User: How does this 71-residue minibinder sit on its target, a DUF4180 domain-containing protein from Actinomycetes?

Target: MTETLPETRRMGGLQVMLCPSEGSPLREAAEVLGDAFHHGADWVAVPAERLDPDFFRLRTGVAGEFLQKFANYRIRLAVVGDVTRQVSASDAFRDLVRECDRGTQCWFVPGLEALAERLPRA

Starting design: GEEERERKRKEVDAEAQRLLARAALGVDEEPEGVDDAKEALRELKRLYAKYADFFDPFQRIFLRILMRELE

The two are predicted to dock like this:
């Protein structure tokens, strides 16, 4: 059976691979980074609901390993959707969102339109 | 030279990852296990003081988070 390839969309001068919201929970970045690298993606947009709940519990190491792999591939991550509950549930995760928001490697955005507006123009 | 610098970068990266994982076990944790996480954080801070240029942005972010949570 042939799996459906992820959609890739151009936003500004950048290639953004769109991870579908349906699928098994993602724990390891390798599940998406192979396709992203193959497609020459600058960013991968992952719906928050696709991430394993352990991603939001920093002590599990899931977020740390996930983000480190993206950095190693030089591909940026956008987590798309509402993470209000996760932010409210963990001071450590709230701090991660805040620190990431100050940089350019990983952003937490409410939707793809917000991501597109934030990305630099070509 | 360049080969020696790259070998050191890989060593530092691997050690930072191990220390980050050990320290993270203390986040949102009951008292059990916290002492080892704090020791890992102290080691991580020493590594950063010596080799800051080899740390990537996420390693730096997680170091800051761990300092807030464990100190």
């Amino acid at each position: 059976m042939t799996e459906t390839l992820p959609e890739t969309r151009r936003m500004g001068g950048l290639q953004v691979m769109l991870c579908p919201s349906e699928g098994s929970p993602l724990r390891e970045a390798a599940e998406v980074l192979g396709d992203a690298f193959h497609h020459g993606a600058d960013w991968v947009a992952v719906p928050a609901e696709r991430l394993d709940p352990d991603f939001f519990r920093l002590r599990t190491g899931v977020a740390g390993e996930f983000l480190q792999k993206f950095a190693n591939y030089r591909i940026r991550l956008a987590v798309v959707g509402d993470v209000t509950r996760q932010v409210s549930a963990s001071d450590a995760f709230r701090d991660l969102v805040r620190e990431c928001d100050r940089g350019t490697q990983c952003w937490f955005v409410p939707g793809l339109e917000a991501l597109a507006e934030r990305l630099p123009r070509a | 030279g360049e080969e020696e610098r790259e070998r050191k970068r890989k060593e530092v990266d691997a050690e930072a990852q191990r220390l980050l994982a050990r320290a993270a076990l203390g986040v949102d944790e009951e008292p059990e296990g916290v002492d080892d996480a704090k020791e890992a954080l102290r080691e991580l801070k020493r590594l950063y003081a010596k080799y800051a240029d080899f740390f990537d942005p996420f390693q730096r972010i997680f170091l800051r988070i761990l300092m807030r949570e464990l100190e």

Expert: All structures and binding effects here are computed predictions, not measurements. The binder's third helix lays F58, I61, F62 and I65 across a mostly helical target surface that includes L58, L67, A71, L96 and C100. Binder R64 and R68 form salt bridges with target E99 and D95, respectively. The first helix and the following loop reach target Q68 and R59.

User: What happens to binding when the binder carries V27A/R68M?

Expert: It probably deteriorates sharply. In the starting binder, loop residue V27 hydrogen-bonds through its backbone to target R59, and R68 pairs with target D95. The changes shrink one side chain and neutralize the other. No reliable pose emerges, and neither change can be blamed alone.

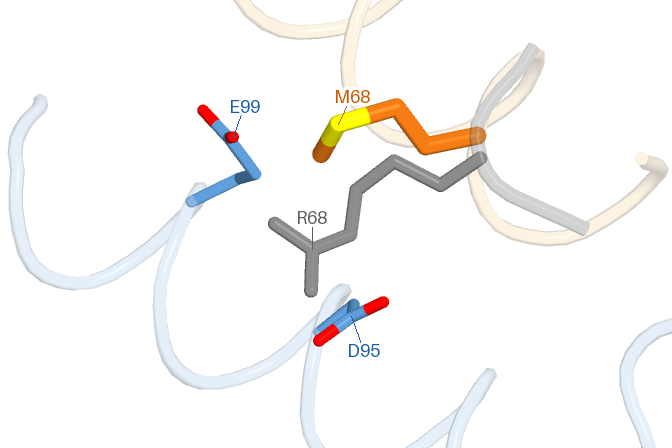
R68M is overlaid on the earlier pose near target D95 and E99, with the old side chain gray, the new one orange and target residues blue. Throughout, dashed lines are the polar contacts of just the one model drawn; only those that persist from model to model count as bonds in the text.

User: Relative to the start, would D56N be expected to raise or lower binding?

Expert: Raise it, most likely, making this the current lead. The binder's loop aspartate only grazes target Q68 and A71, whereas asparagine hydrogen-bonds to Q68 and rests against A71. A neutral amide may be easier to bury there. Binder D28 also gains contacts with target S90 and A92.

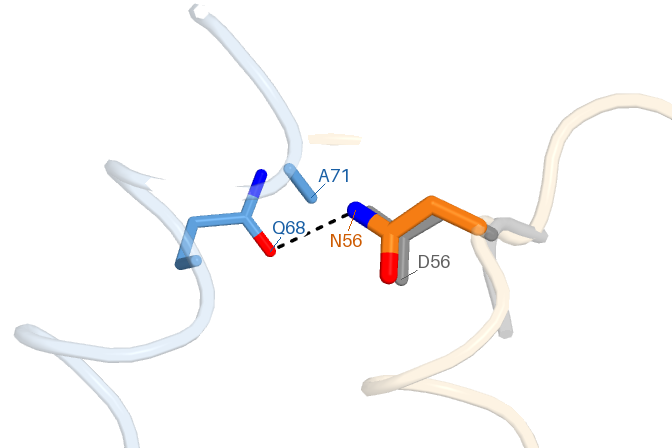
D56N is shown with target Q68 and A71.

User: Is predicted binding weaker or stronger with Q59Y?

Expert: Much weaker, by prediction. Q59, on the binder's third helix, hydrogen-bonds to target Q68, which tyrosine hardly reaches. Binder Q17 also loses its packing there, suggesting that this spot suits a slim amide better than a bulky ring.

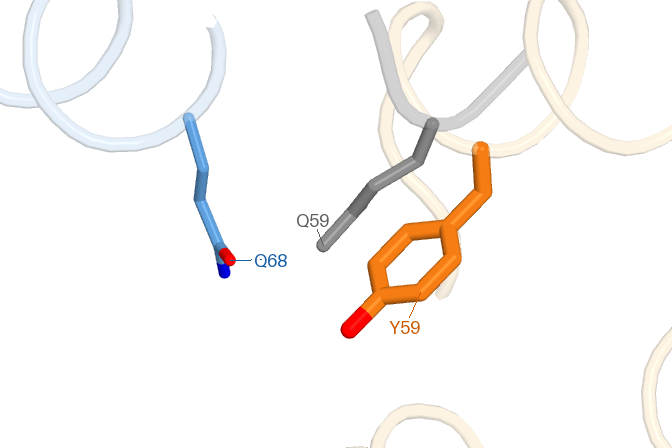
Q59Y is shown with target Q68.

User: What does R64Y do to binding?

Expert: It is predicted to weaken it. Tyrosine on the third helix still lies against target E99 but cannot form arginine's salt bridge, so the charge appears to matter.

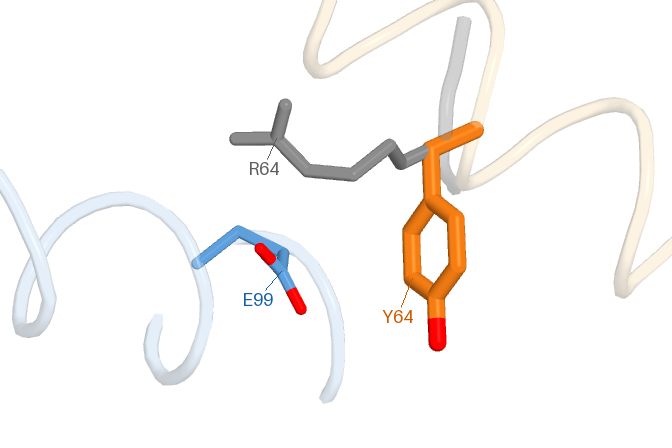
R64Y is shown with target E99.

User: Compared with the current lead, would I65E be expected to raise or lower binding?

Expert: Lower it greatly, most likely. Binder I65 nestles against target L58, D95 and L96. Glutamate instead touches target A92 and brings a negative charge near D95, and the pose shifts. Repulsion and lost hydrophobic packing plausibly both contribute.

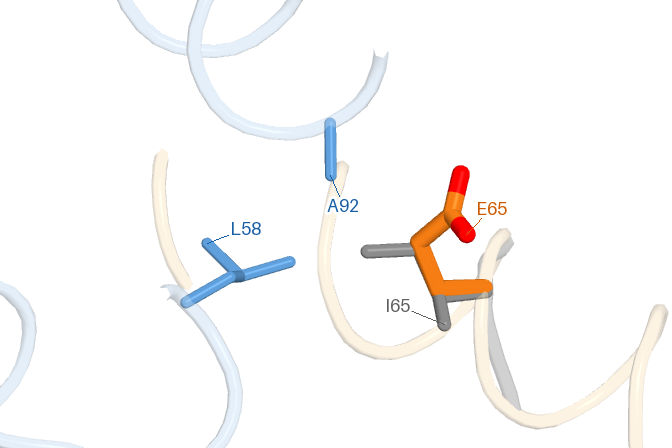
I65E is shown near target L58 and A92, with the old binder overlaid on the new pose.

User: Is the binder expected to be weaker or stronger with R64H?

Expert: Weaker, as modelled. Histidine touches target E99 and hydrogen-bonds to it, but the salt bridge is gone. As with tyrosine, a largely neutral side chain seems an incomplete substitute for arginine.

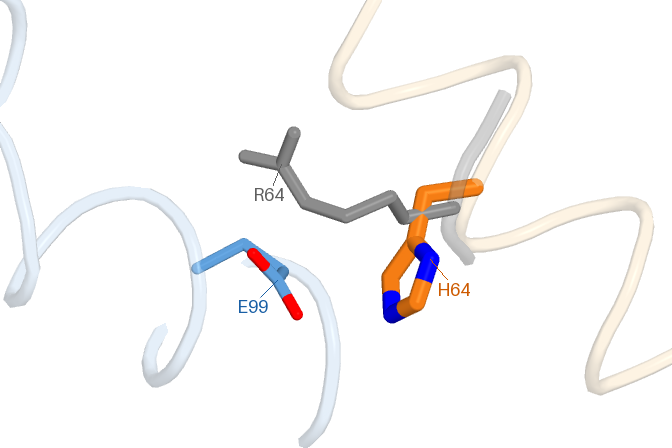
R64H is shown with target E99.

User: What happens with I61T?

Expert: Predicted binding falls steeply. Isoleucine on the third helix contacts target E99 and C100, while the smaller, more polar threonine keeps only E99. The site seems to need more hydrophobic bulk. Binder V27 and D28 lose contacts too.

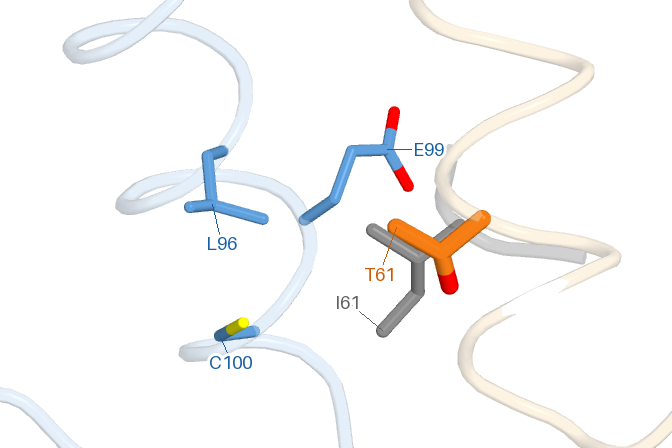
I61T is shown with target L96, E99 and C100.

User: Is D13L predicted to raise or lower binding?

Expert: Lower it substantially, most likely. In the current lead, D13 on the first helix hydrogen-bonds to target Q68. Leucine's side chain cannot do that, which may explain the drop, but the variant has no dependable pose to inspect.

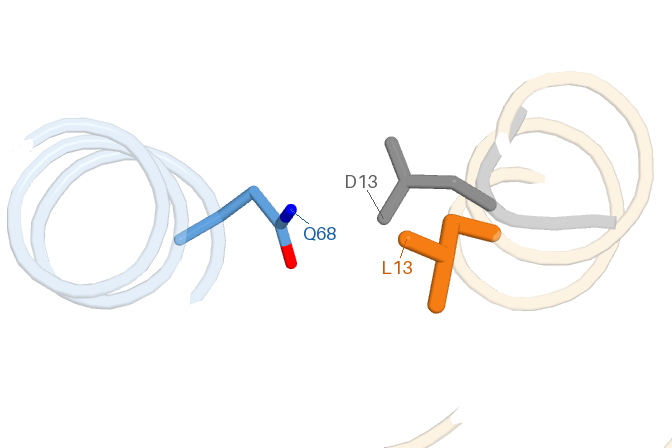
D13L is overlaid on the earlier pose near target Q68.

User: Is modelled binding weaker or stronger with F62L?

Expert: Neither, by prediction, so the current lead stays. Binder F62 lies against target L58, G64, L67 and L96, whereas leucine touches Q68. New contacts elsewhere, including a hydrogen bond from binder N56 to target N72, may offset the loss of the ring.

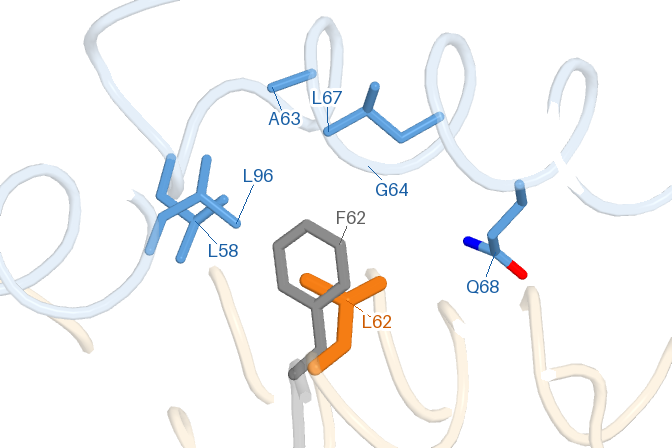
F62L is shown with target L58, A63, G64, L67, Q68 and L96.

User: How does binding respond to R68Y?

Expert: It probably stays level, and the change is not kept. Binder R68 forms salt bridges with target D95 and E99 but sits near the positive R98. Tyrosine lies against both acids and hydrogen-bonds to E99. Those contacts, with less repulsion, may make up for the bridges.

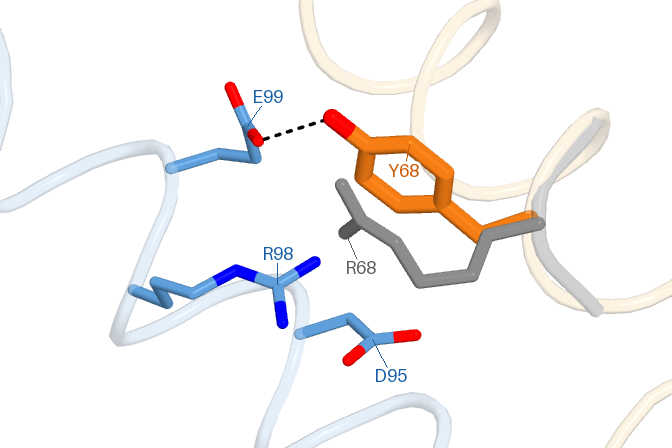
R68Y is shown with target D95, R98 and E99.

User: Would L20I be expected to raise or lower binding?

Expert: Raise it, most likely, and it joins D56N in the current lead. Neither side chain at this first-helix position touches the target consistently, so the contacts do not explain the gain.

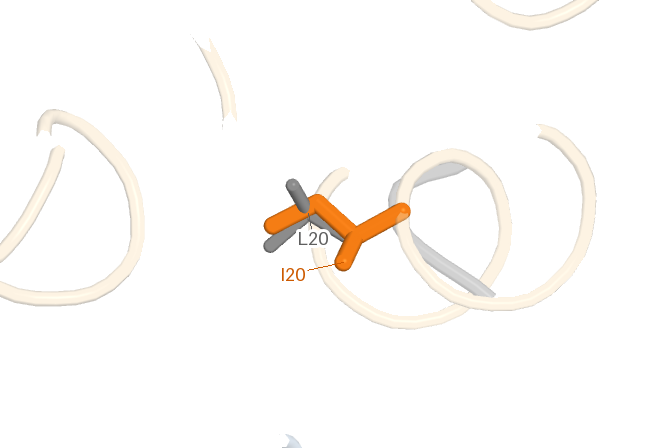
L20I is shown with no target residue close enough to draw.

User: Does V27R make predicted binding weaker or stronger?

Expert: Far weaker, as modelled. In the current lead, this loop valine tucks against target R59 and A92. Arginine would put a long, positive side chain beside target R59. Crowding or repulsion is plausible, though no trustworthy pose confirms either.

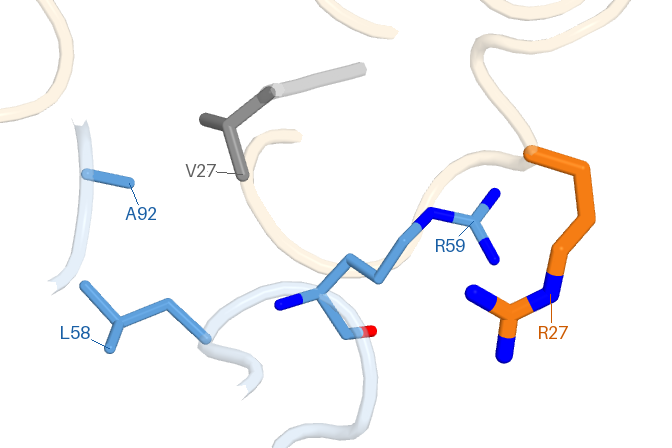
V27R is overlaid on the earlier pose near target L58, R59 and A92.

User: What happens when one step combines L25R/F58I?

Expert: Binding is predicted to improve, and both changes enter the current lead. On the first helix, R25 keeps leucine's backbone hydrogen bond to target R59. On the third, I58 stays hydrophobic and retains target L67, A71 and Q105, trading C106 for Q68. Binder D13 and N56 gain hydrogen bonds to target N72, and binder E30 gains a salt bridge to target R59. The surrounding polar groups may fit better, but neither change can be credited separately.

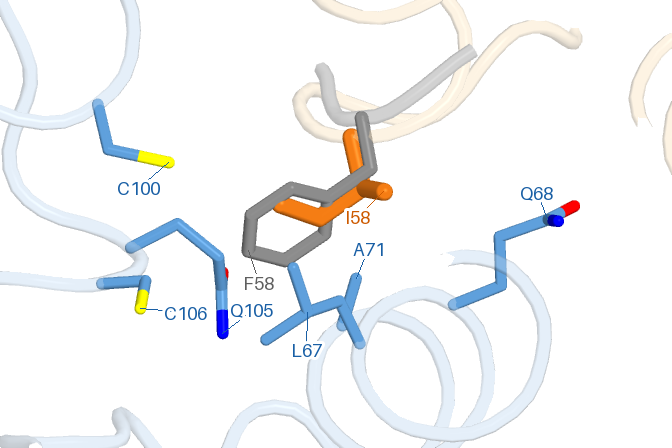
F58I is shown with target L67, Q68, A71, C100, Q105 and C106.

User: Relative to that lead, would I65V be expected to raise or lower binding?

Expert: Neither; predicted binding stays about the same, and I65 is retained. Valine touches the same target residues, D95, L96 and E99. A slightly smaller branched hydrophobic side chain apparently suffices.

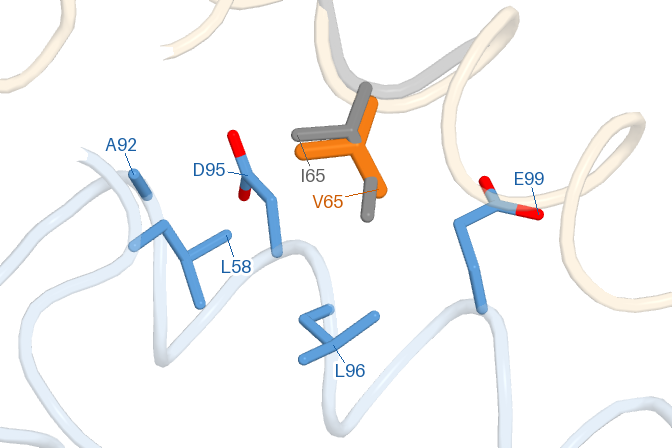
I65V is shown with target L58, A92, D95, L96 and E99.

User: Is binding expected to be weaker or stronger with D28Y/I65Y?

Expert: Much weaker, by prediction. In the current lead, loop residue D28 hydrogen-bonds to target S90 and the backbone of D91 and A92, while binder I65 sits against target D95, L96 and E99. A large ring could disrupt either site, but the variant has no convincing pose and the two effects cannot be separated.

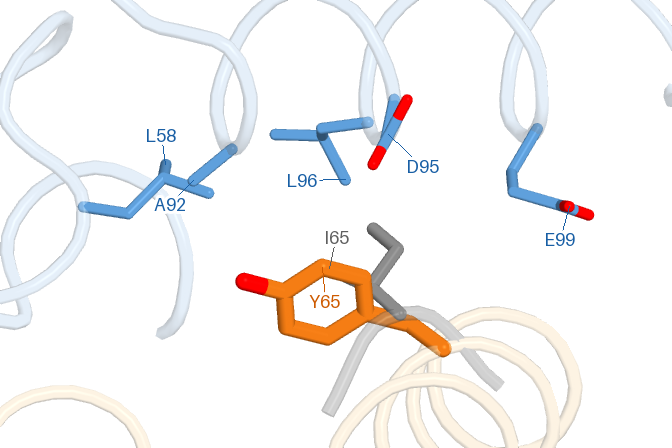
I65Y is shown with target L58, A92, D95, L96 and E99.

User: What becomes of binding with D28P?

Expert: It probably deteriorates badly. Proline loses aspartate's hydrogen bonds to target S90, D91 and A92 and makes no lasting contact of its own. Neighbouring binder V27 also loses its packing on target R59 and A92, suggesting that aspartate anchors this loop.

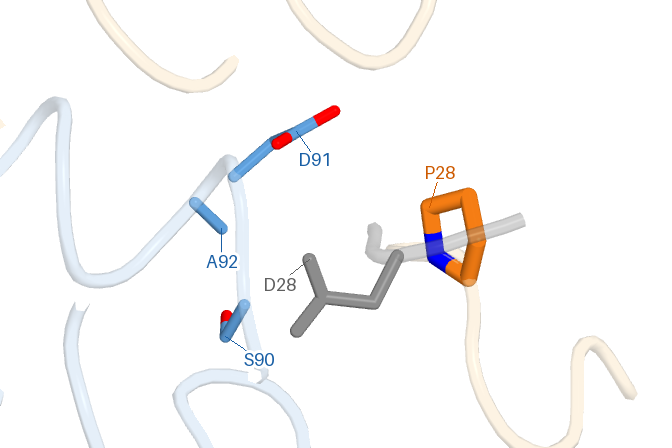
D28P is shown with target S90, D91 and A92.

User: Which design comes out best overall?

Expert: The one carrying L20I/L25R/D56N/F58I. It is predicted to bind far better than the start, with a confidently modelled interface.

Final design: GEEERERKRKEVDAEAQRLIARAARGVDEEPEGVDDAKEALRELKRLYAKYADFFNPIQRIFLRILMRELE

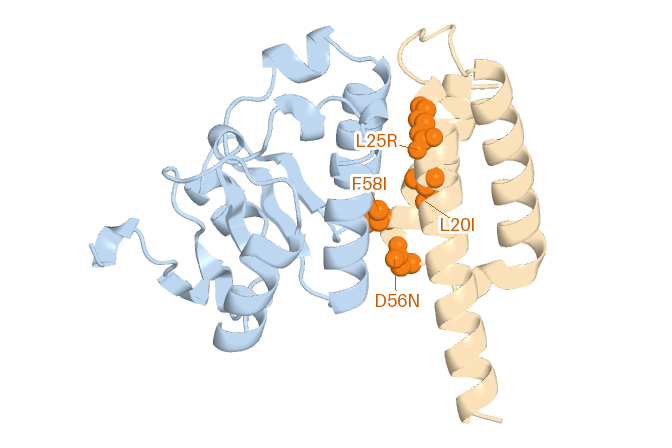
The final complex has the target in pale blue and the binder in pale orange, with side chains that differ from the start as orange spheres.

User: What does this target want from a binder?

Expert: The predictions favor a hydrophobic face on the binder's third helix. That means isoleucine at 61, isoleucine or valine at 65, phenylalanine or leucine at 62, and isoleucine at 58, though the last is supported only together with L25R. Along that face, they favor arginine at binder 64 to pair with target E99, while binder 68 accepts arginine or tyrosine.

Around it, they favor hydrogen-bonding side chains: binder D13, N56 and Q59 toward target Q68 and N72, and binder D28 toward target S90 through A92. A compact valine suits binder 27, and isoleucine is preferred at 20 for no evident reason at the interface.

They argue against putting an acid at binder 65, threonine at 61, arginine at 27 or a ring in place of the charge at 64, and against giving up the hydrogen bonds at 13, 28 and 59.